# A nanobody against the helical face of an S9 peptidase

The surface this nanobody covers is built mostly from helices, with loops at its edges. Leucine, valine and aromatic side chains form a hydrophobic patch among polar and charged groups. It belongs to a Bacillales protein containing a peptidase S9 prolyl oligopeptidase catalytic domain.

Target sequence: MIIVEHDCIESIPVLHVVKQSLFSEKLPLVFFVHGFTSTKEQNLNYAYLMAQKGFRVLLPEALHHGERNNGMNEKELSFHFWDIVLNTIGDLNVIKNHYAKKEMIDSENIGVSGTSMGGIVTLGALTQFDWISAAVSLMGNPNYEQFAQWQLEIIKKQGLQLPLSEDKLNHFMSVLRQYDLSLQPEKLNGRPLLFWHGKQDSVVPFSYAYQFYESLKPQYDQDKWSFIVDEKAGHKVSLEGVNATVEWFEKHLQTVE

Starting nanobody: EVQLVESGGGVVQPGRSLRLSCAASGFTFSSGWMHWVRQAPGKGLEWIGNIRVGLTANYNPSLKSLVTISRDDSTNTLYLQMNSLRAEDTAIYYCARQNILSLLELGDPSLLQYWGKGTLVTVSS

Numbering runs sequentially along each chain and follows no antibody scheme. One helical stretch of the target presents Trp82, Asp83, Leu86, Asn87, Gly90 and Asp91, another presents His171, Phe172, Ser174 and Val175, and Gln128 and Phe129 extend the site. The nanobody meets them chiefly through its CDR2 and CDR3 loops, helped by CDR1 and the framework.

The structures and binding effects described here, however plausible, are computed rather than measured. Each round makes one or more swaps in the nanobody and compares the result with the parent sequence, the best design up to that point.

## Round 1: L55F, I100F and L101I

In CDR2, Leu55 rests against target Gly90, Gln128 and Phe129. In CDR3, Ile100 touches target Leu63, while Leu101 contacts target Leu86 and hydrogen-bonds through its backbone to target Asn87.

The variant is expected to be a far weaker binder and is set aside. No reliable bound arrangement emerges, so its contacts cannot be described. Two added rings and a shifted branch may spoil the fit, but no single swap can be blamed.

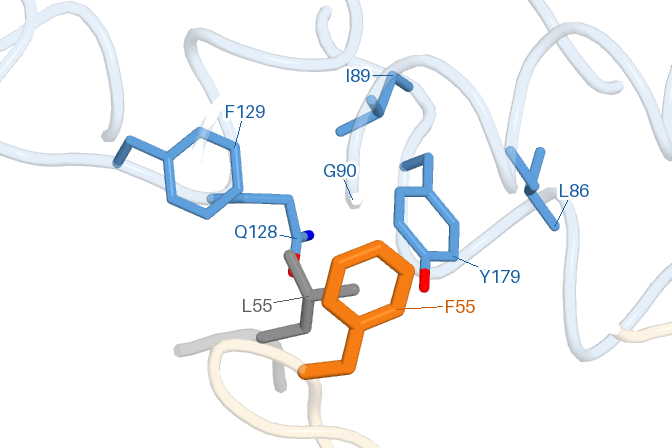
The L55F swap, with the old side chain in gray, the new one in orange, and target residues including Gly90, Gln128 and Phe129 in blue. Throughout, dashed lines are the polar contacts of just the one model drawn; the text follows the consensus of the predictions, so the two can differ.

## Round 2: Q98S

Gln98, at the base of CDR3, makes no lasting contact with the target. With serine here, the nanobody is predicted to bind much more tightly, and Q98S enters the parent sequence.

Ser98 also stays clear of the target, although framework Pro61 gains contact with target His171. That hardly explains so large an effect. Perhaps the smaller side chain lets CDR3 settle more comfortably.

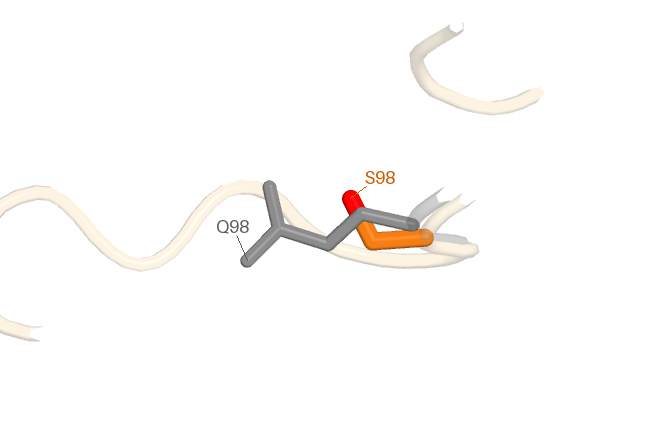
The Q98S swap, with no target residue near enough to be drawn.

## Round 3: A57L, Y59V and L101I

The backbones of CDR2 residues Ala57 and Tyr59 hydrogen-bond to target Gln178 and Ser174, respectively, and the nanobody's Leu101 lies against target Leu86. The predicted effect of the three swaps is negative, so the parent sequence stands.

Both CDR2 bonds disappear, and Ile101 keeps its backbone bond to target Asn87 but loses the packing against Leu86. Gains elsewhere, including a bond from Ser102 to target Asp83, apparently fail to compensate. Any of the swaps could contribute.

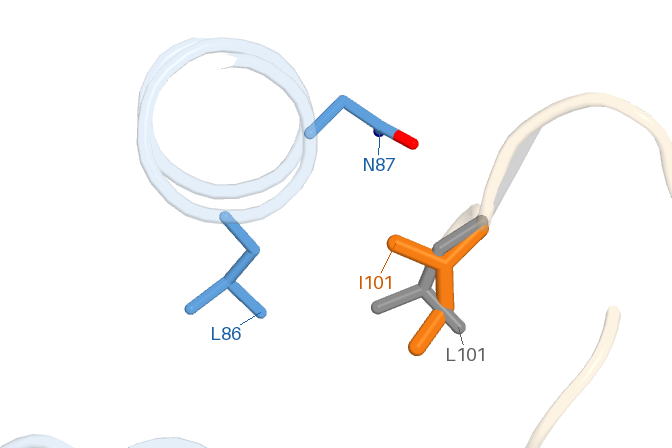
The L101I swap beside target Leu86 and Asn87.

## Round 4: W33Y, T56P and S102F

Trp33 in CDR1 hydrogen-bonds to target Asn87, Thr56 in CDR2 bonds to target Gln128 through both backbone and side chain, and Ser102 in CDR3 grazes target Asp83. This combination is predicted to bind far more weakly and is dropped.

Tyr33 only brushes target Leu86 and Asn87, and Phe102 gains no firm contact. Pro56, lacking both a backbone NH and a hydroxyl, leans on target Gln128, Gln178 and Tyr179 without hydrogen bonds. The lost polar pairings are a plausible cause.

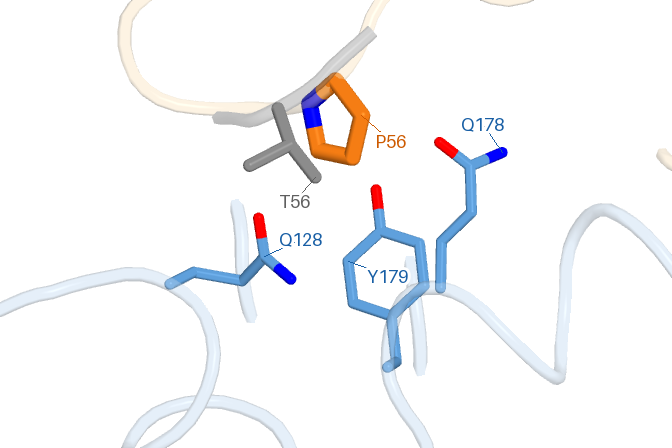
The T56P swap among target Gln128, Gln178 and Tyr179.

## Round 5: G107F

Gly107 in CDR3 lies just within reach of target Lys168 and His171. The phenylalanine variant is expected to be a weaker binder, and the parent sequence is unchanged.

The ring settles against both residues, but nanobody Tyr59 loses its backbone bond to target Ser174, and Pro61 parts from target Asn170. Accommodating the ring in this sequence may cost more than it returns, though the contacts do not establish this.

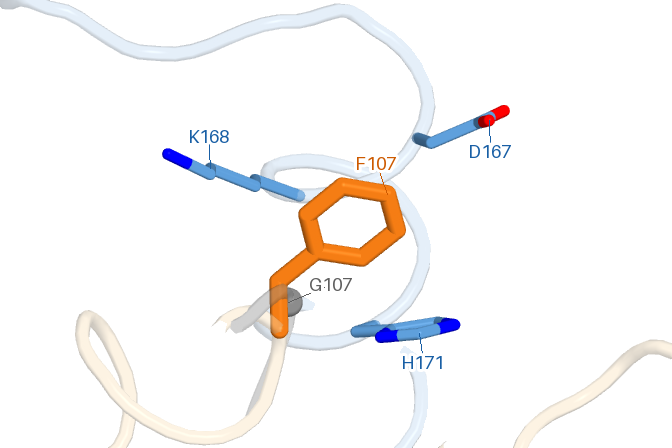
The G107F swap near target Asp167, Lys168 and His171.

## Round 6: I100V, L101V and G107E

Within CDR3, Ile100 and Leu101 cover target Leu63 and Leu86, respectively, while Gly107 skims target Lys168 and His171. The predicted effect is strongly negative, and none of the swaps is kept.

Val100 still reaches target Leu63, but Val101 falls short of Leu86. Glu107 lies against target Lys168 and His171 without forming a salt bridge, and framework Asn60 loses its hold on that histidine. Poorer hydrophobic burial and the disturbed framework contact may both matter.

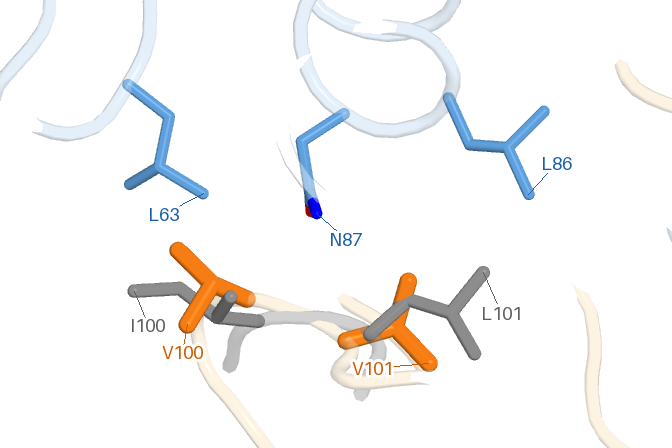
The L101V and I100V swaps with target Leu63, Leu86 and Asn87.

## Round 7: V53A

Val53 in CDR2 hydrogen-bonds to target Asn93 through its backbone. Trimmed to alanine here, the nanobody is predicted to bind more tightly, and V53A joins Q98S in the parent sequence.

The backbone bond survives, and Thr28 in CDR1 gains a bond to target Glu10, while nanobody Tyr59 and Pro61 give up some contacts. The interaction at position 53 needs no large side chain, and removing bulk may permit a slightly different seating.

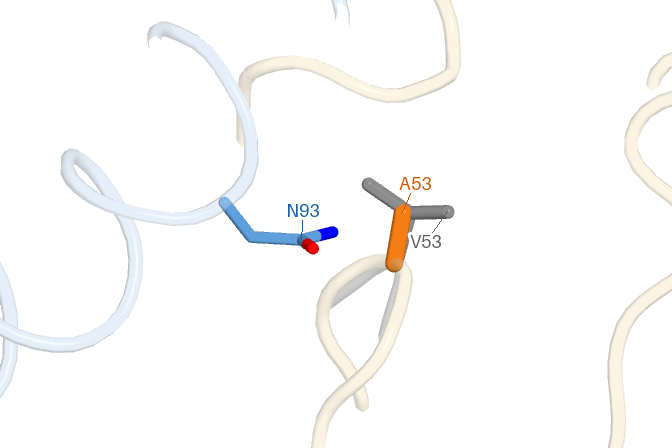
The V53A swap next to target Asn93.

## Round 8: G107F

In the parent sequence carrying Ala53, Gly107 makes only glancing contact with target Lys168. This time the predicted effect of phenylalanine is neutral, and the swap is not adopted.

The ring contacts target Leu164, Lys168, His171 and Phe172, while framework Trp47 and Asn60 stop packing against that histidine. The gains and losses may roughly cancel. Comparison with round 5 suggests that the effect depends on the surrounding sequence.

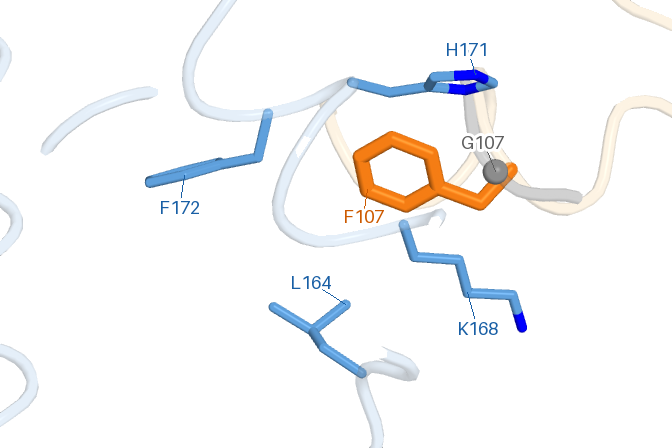
The G107F swap with target Leu164, Lys168, His171 and Phe172.

## Round 9: T56H

The nanobody's Thr56 holds target Gln128 through backbone and side-chain hydrogen bonds. With histidine, it is predicted to bind about as tightly as before, and threonine stays.

His56 preserves the backbone bond and replaces the side-chain bond with packing against the same glutamine. The threonine hydroxyl therefore seems replaceable.

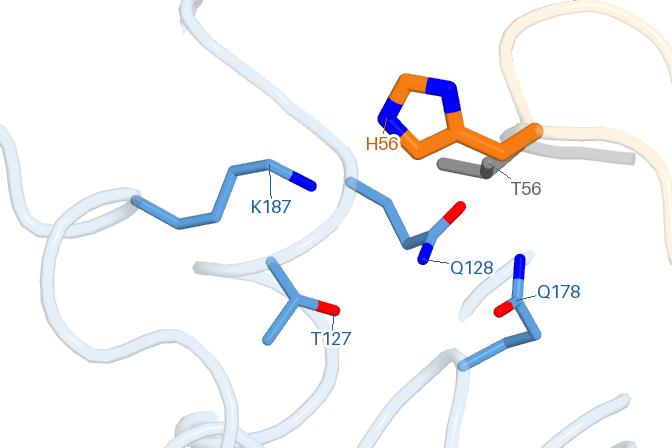
The T56H swap near target Thr127, Gln128, Gln178 and Lys187.

## Round 10: L104R, E105T and G107F

All three positions lie in CDR3. Leu104 lightly touches target Pro163, Leu164 and Lys168, Glu105 has no stable partner, and Gly107 grazes target Lys168. The variant is expected to be a stronger binder, and all three swaps pass into the parent sequence.

Phe107 rests on target Leu164, Lys168 and His171, and framework Pro61 regains target Asn170 and His171. Neither Arg104 nor Thr105 engages the target steadily. Since G107F alone is neutral in the same parent, the gain appears to need at least one of its companions, possibly through altered charge or loop shape.

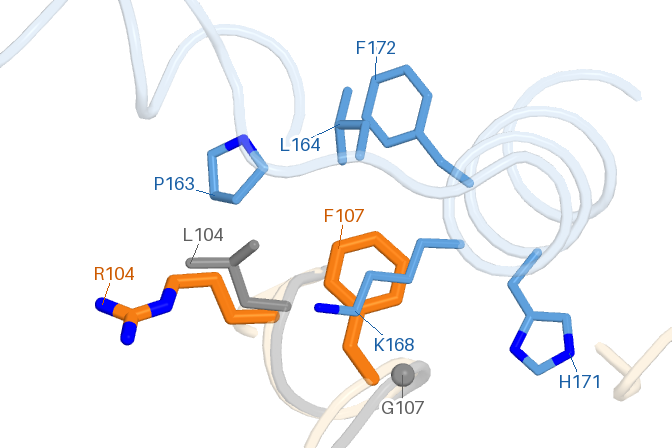
The G107F and L104R swaps with target Pro163, Leu164, Lys168, His171 and Phe172.

## Round 11: L101A

The nanobody's Leu101 meets target Leu86 with its side chain and target Asn87 with its backbone. The alanine variant is predicted to bind far more weakly, so leucine remains.

Ala101 retains the backbone bond but loses the hydrophobic contact, and a new bond from Ser102 to target Asp83 does not make up for it. This single swap isolates the leucine side chain, whose likely role is to bury target Leu86. Isoleucine and valine lose the same contact in rounds 3 and 6.

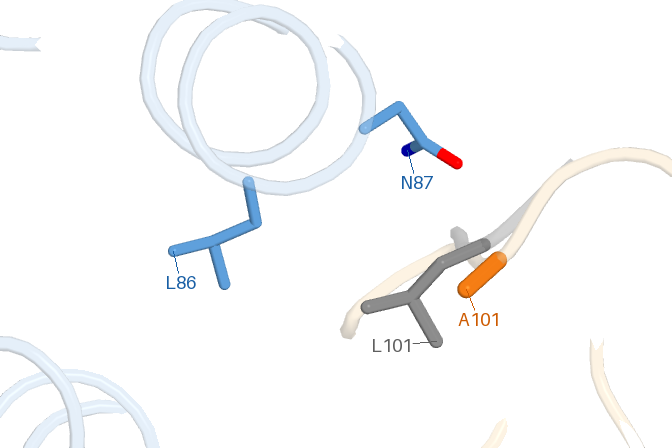
The L101A swap facing target Leu86 and Asn87.

## Round 12: R52K, L55P and L106V

Arg52 in CDR2 forms a salt bridge with target Asp91, lies over Gly90 and bonds to the backbone of Asn87. Nanobody Leu55 covers target Gly90 and Phe129, and Leu106 in CDR3 touches target His171 and Val175. Together the swaps have a large negative predicted effect and are discarded.

Lys52 keeps the salt bridge but loses the bond to the target backbone. Pro55 gives up the leucine's packing, neighboring Thr56 loses its bonds to target Gln128, and Val106 reaches only target His171. Proline may distort CDR2, although its share cannot be separated.

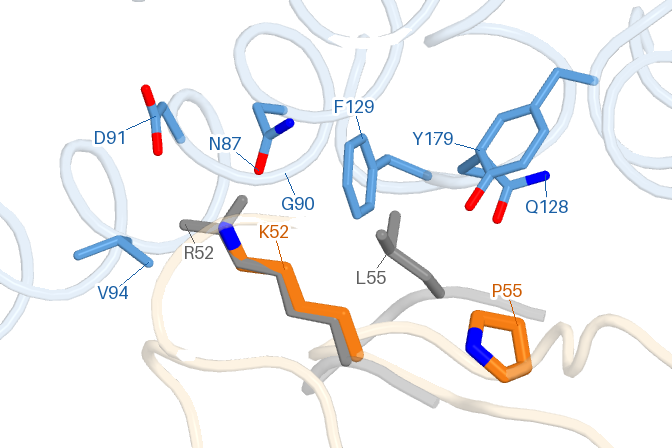
The R52K and L55P swaps with target residues including Asn87, Gly90, Asp91, Gln128 and Phe129.

## Round 13: L106V

Leu106, which spans target His171 and Val175, now changes alone. The variant is expected to be about as strong a binder as the parent sequence, which is retained.

Val106 keeps target His171 and lets go of Val175, apparently at little cost. The decline in round 12 thus probably involves one or both CDR2 swaps.

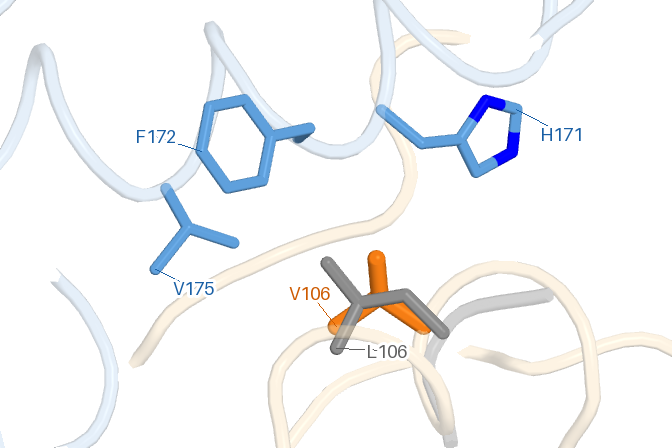
The L106V swap beside target His171, Phe172 and Val175.

## Round 14: G54E

Gly54 in CDR2 sits at the fringe of target Asn93, Gln128 and Phe129. With glutamate here, the nanobody is predicted to bind more weakly, and glycine is kept.

Glu54 packs against target Asn93 and hydrogen-bonds to it, so the contacts alone do not explain the result. Partly burying a charge may be costly, or the turn may need glycine's conformational freedom.

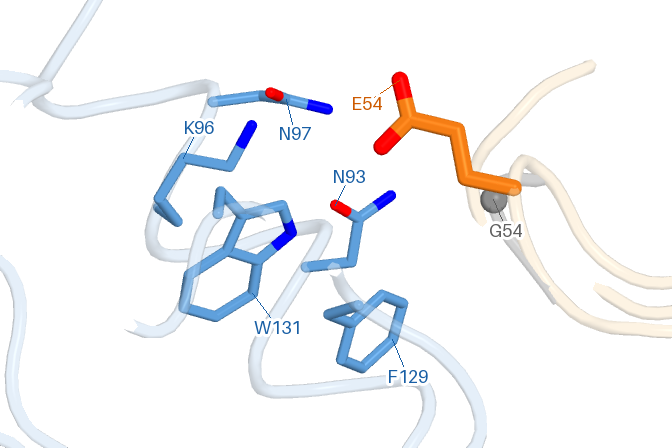
The G54E swap near target Asn93, Lys96, Asn97, Phe129 and Trp131.

## Round 15: T56A, L101Q and F107G

On the nanobody, Thr56 bonds to target Gln128, Leu101 covers target Leu86, and Phe107 lies across target Leu164, Lys168 and His171. A much weaker binder is expected from these swaps, and the parent sequence stands.

Ala56 and Gln101 keep only their backbone bonds, Gly107 scarcely reaches the target, and nanobody Thr28 loses target Glu10. Round 11 makes the missing leucine a likely contributor, though the other swaps may add to the loss.

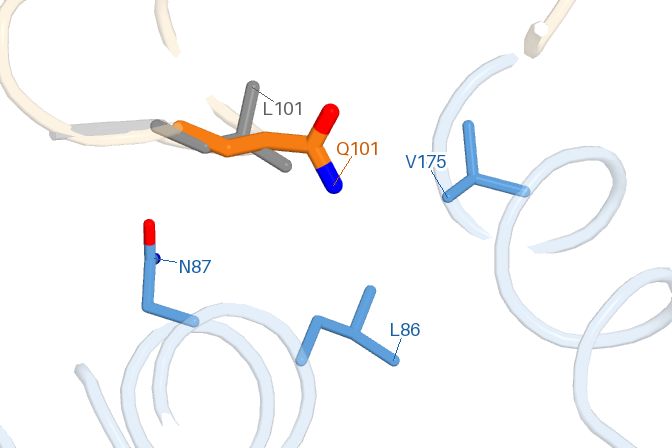
The L101Q swap with target Leu86, Asn87 and Val175.

## Round 16: Y59F

Tyr59 in CDR2 now has only marginal contact with target Ser174. Removing its hydroxyl has essentially no predicted effect, and the swap is not carried forward.

Phe59 remains equally peripheral, suggesting that the hydroxyl contributes little. Nanobody Leu106 loses contact with target His171 without evident penalty.

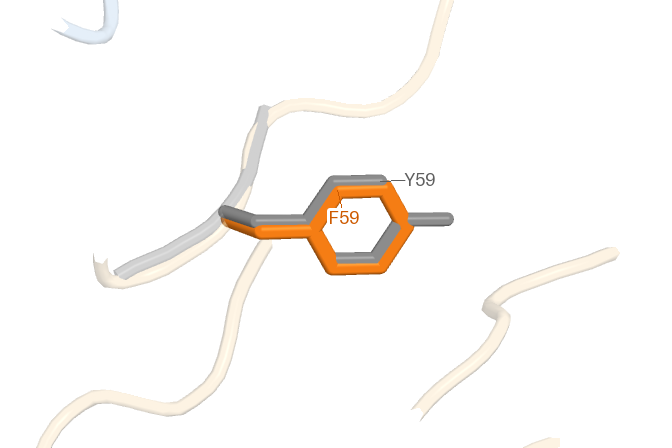
The Y59F swap, with no target residue close enough to appear.

## Round 17: L55K, S102G and L103F

Leu55 in CDR2 rests on target Gly90 and Phe129. In CDR3, Ser102 brushes target Asp83, while Leu103 nestles among target Trp82, Leu86, Phe172 and Val175 and bonds through its backbone to Asp83.

The variant is predicted to bind far more weakly and is set aside. It yields no dependable model of the complex. A charge on a nonpolar patch, a looser loop and a crowded pocket are all possible causes.

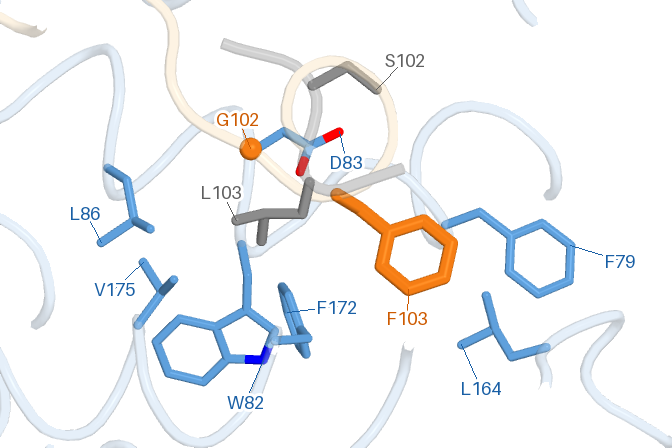
The L103F and S102G swaps with target residues including Trp82, Asp83, Leu86, Phe172 and Val175.

## The best design

The best design overall comes from round 10 and carries V53A, Q98S, L104R, E105T and G107F. It is predicted to bind far more tightly than the starting nanobody, and its interface is modelled with confidence.

Final nanobody: EVQLVESGGGVVQPGRSLRLSCAASGFTFSSGWMHWVRQAPGKGLEWIGNIRAGLTANYNPSLKSLVTISRDDSTNTLYLQMNSLRAEDTAIYYCARSNILSLRTLFDPSLLQYWGKGTLVTVSS

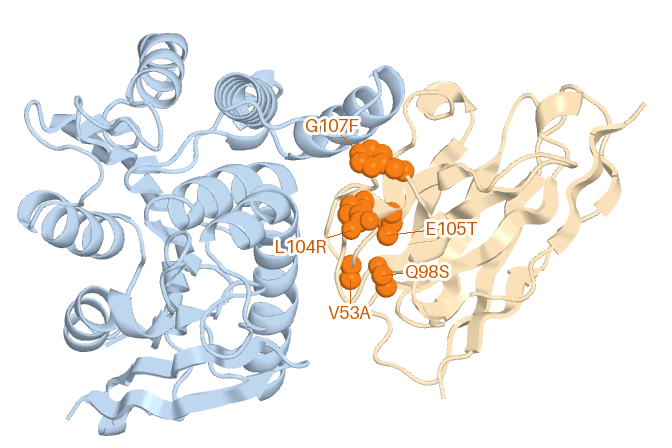
The final complex, with the target in pale blue, the nanobody in pale orange, and side chains that differ from the start as orange spheres.

## What this target wants from a binder

The predictions favor aliphatic CDR3 side chains on the hydrophobic patch. The clearest case is Leu101 against target Leu86, since every variant replacing it fares worse. Leu103 among target Trp82, Leu86, Phe172 and Val175, Ile100 on target Leu63, and CDR2 Leu55 over target Gly90 and Phe129 also appear worth keeping, though they change only in combined swaps.

Around this core, the favored designs pair Trp33 with target Asn87 and Arg52 with target Asp91. The backbones of nanobody positions 53, 56 and 57 bond to target Asn93, Gln128 and Gln178, respectively. Small residues are preferred at Ala53, Gly54 and Ser98, while His56, Phe59 and Val106 are each tolerated. Phe107 is part of a predicted gain only alongside Arg104 and Thr105.

The predictions argue against shortening Leu101 or placing glutamate at position 54 and, less directly, against proline in CDR2 or extra bulk or charge at positions 55 and 103. Added contacts alone are a poor guide: the largest predicted gain comes from a residue with no steady contact with the target.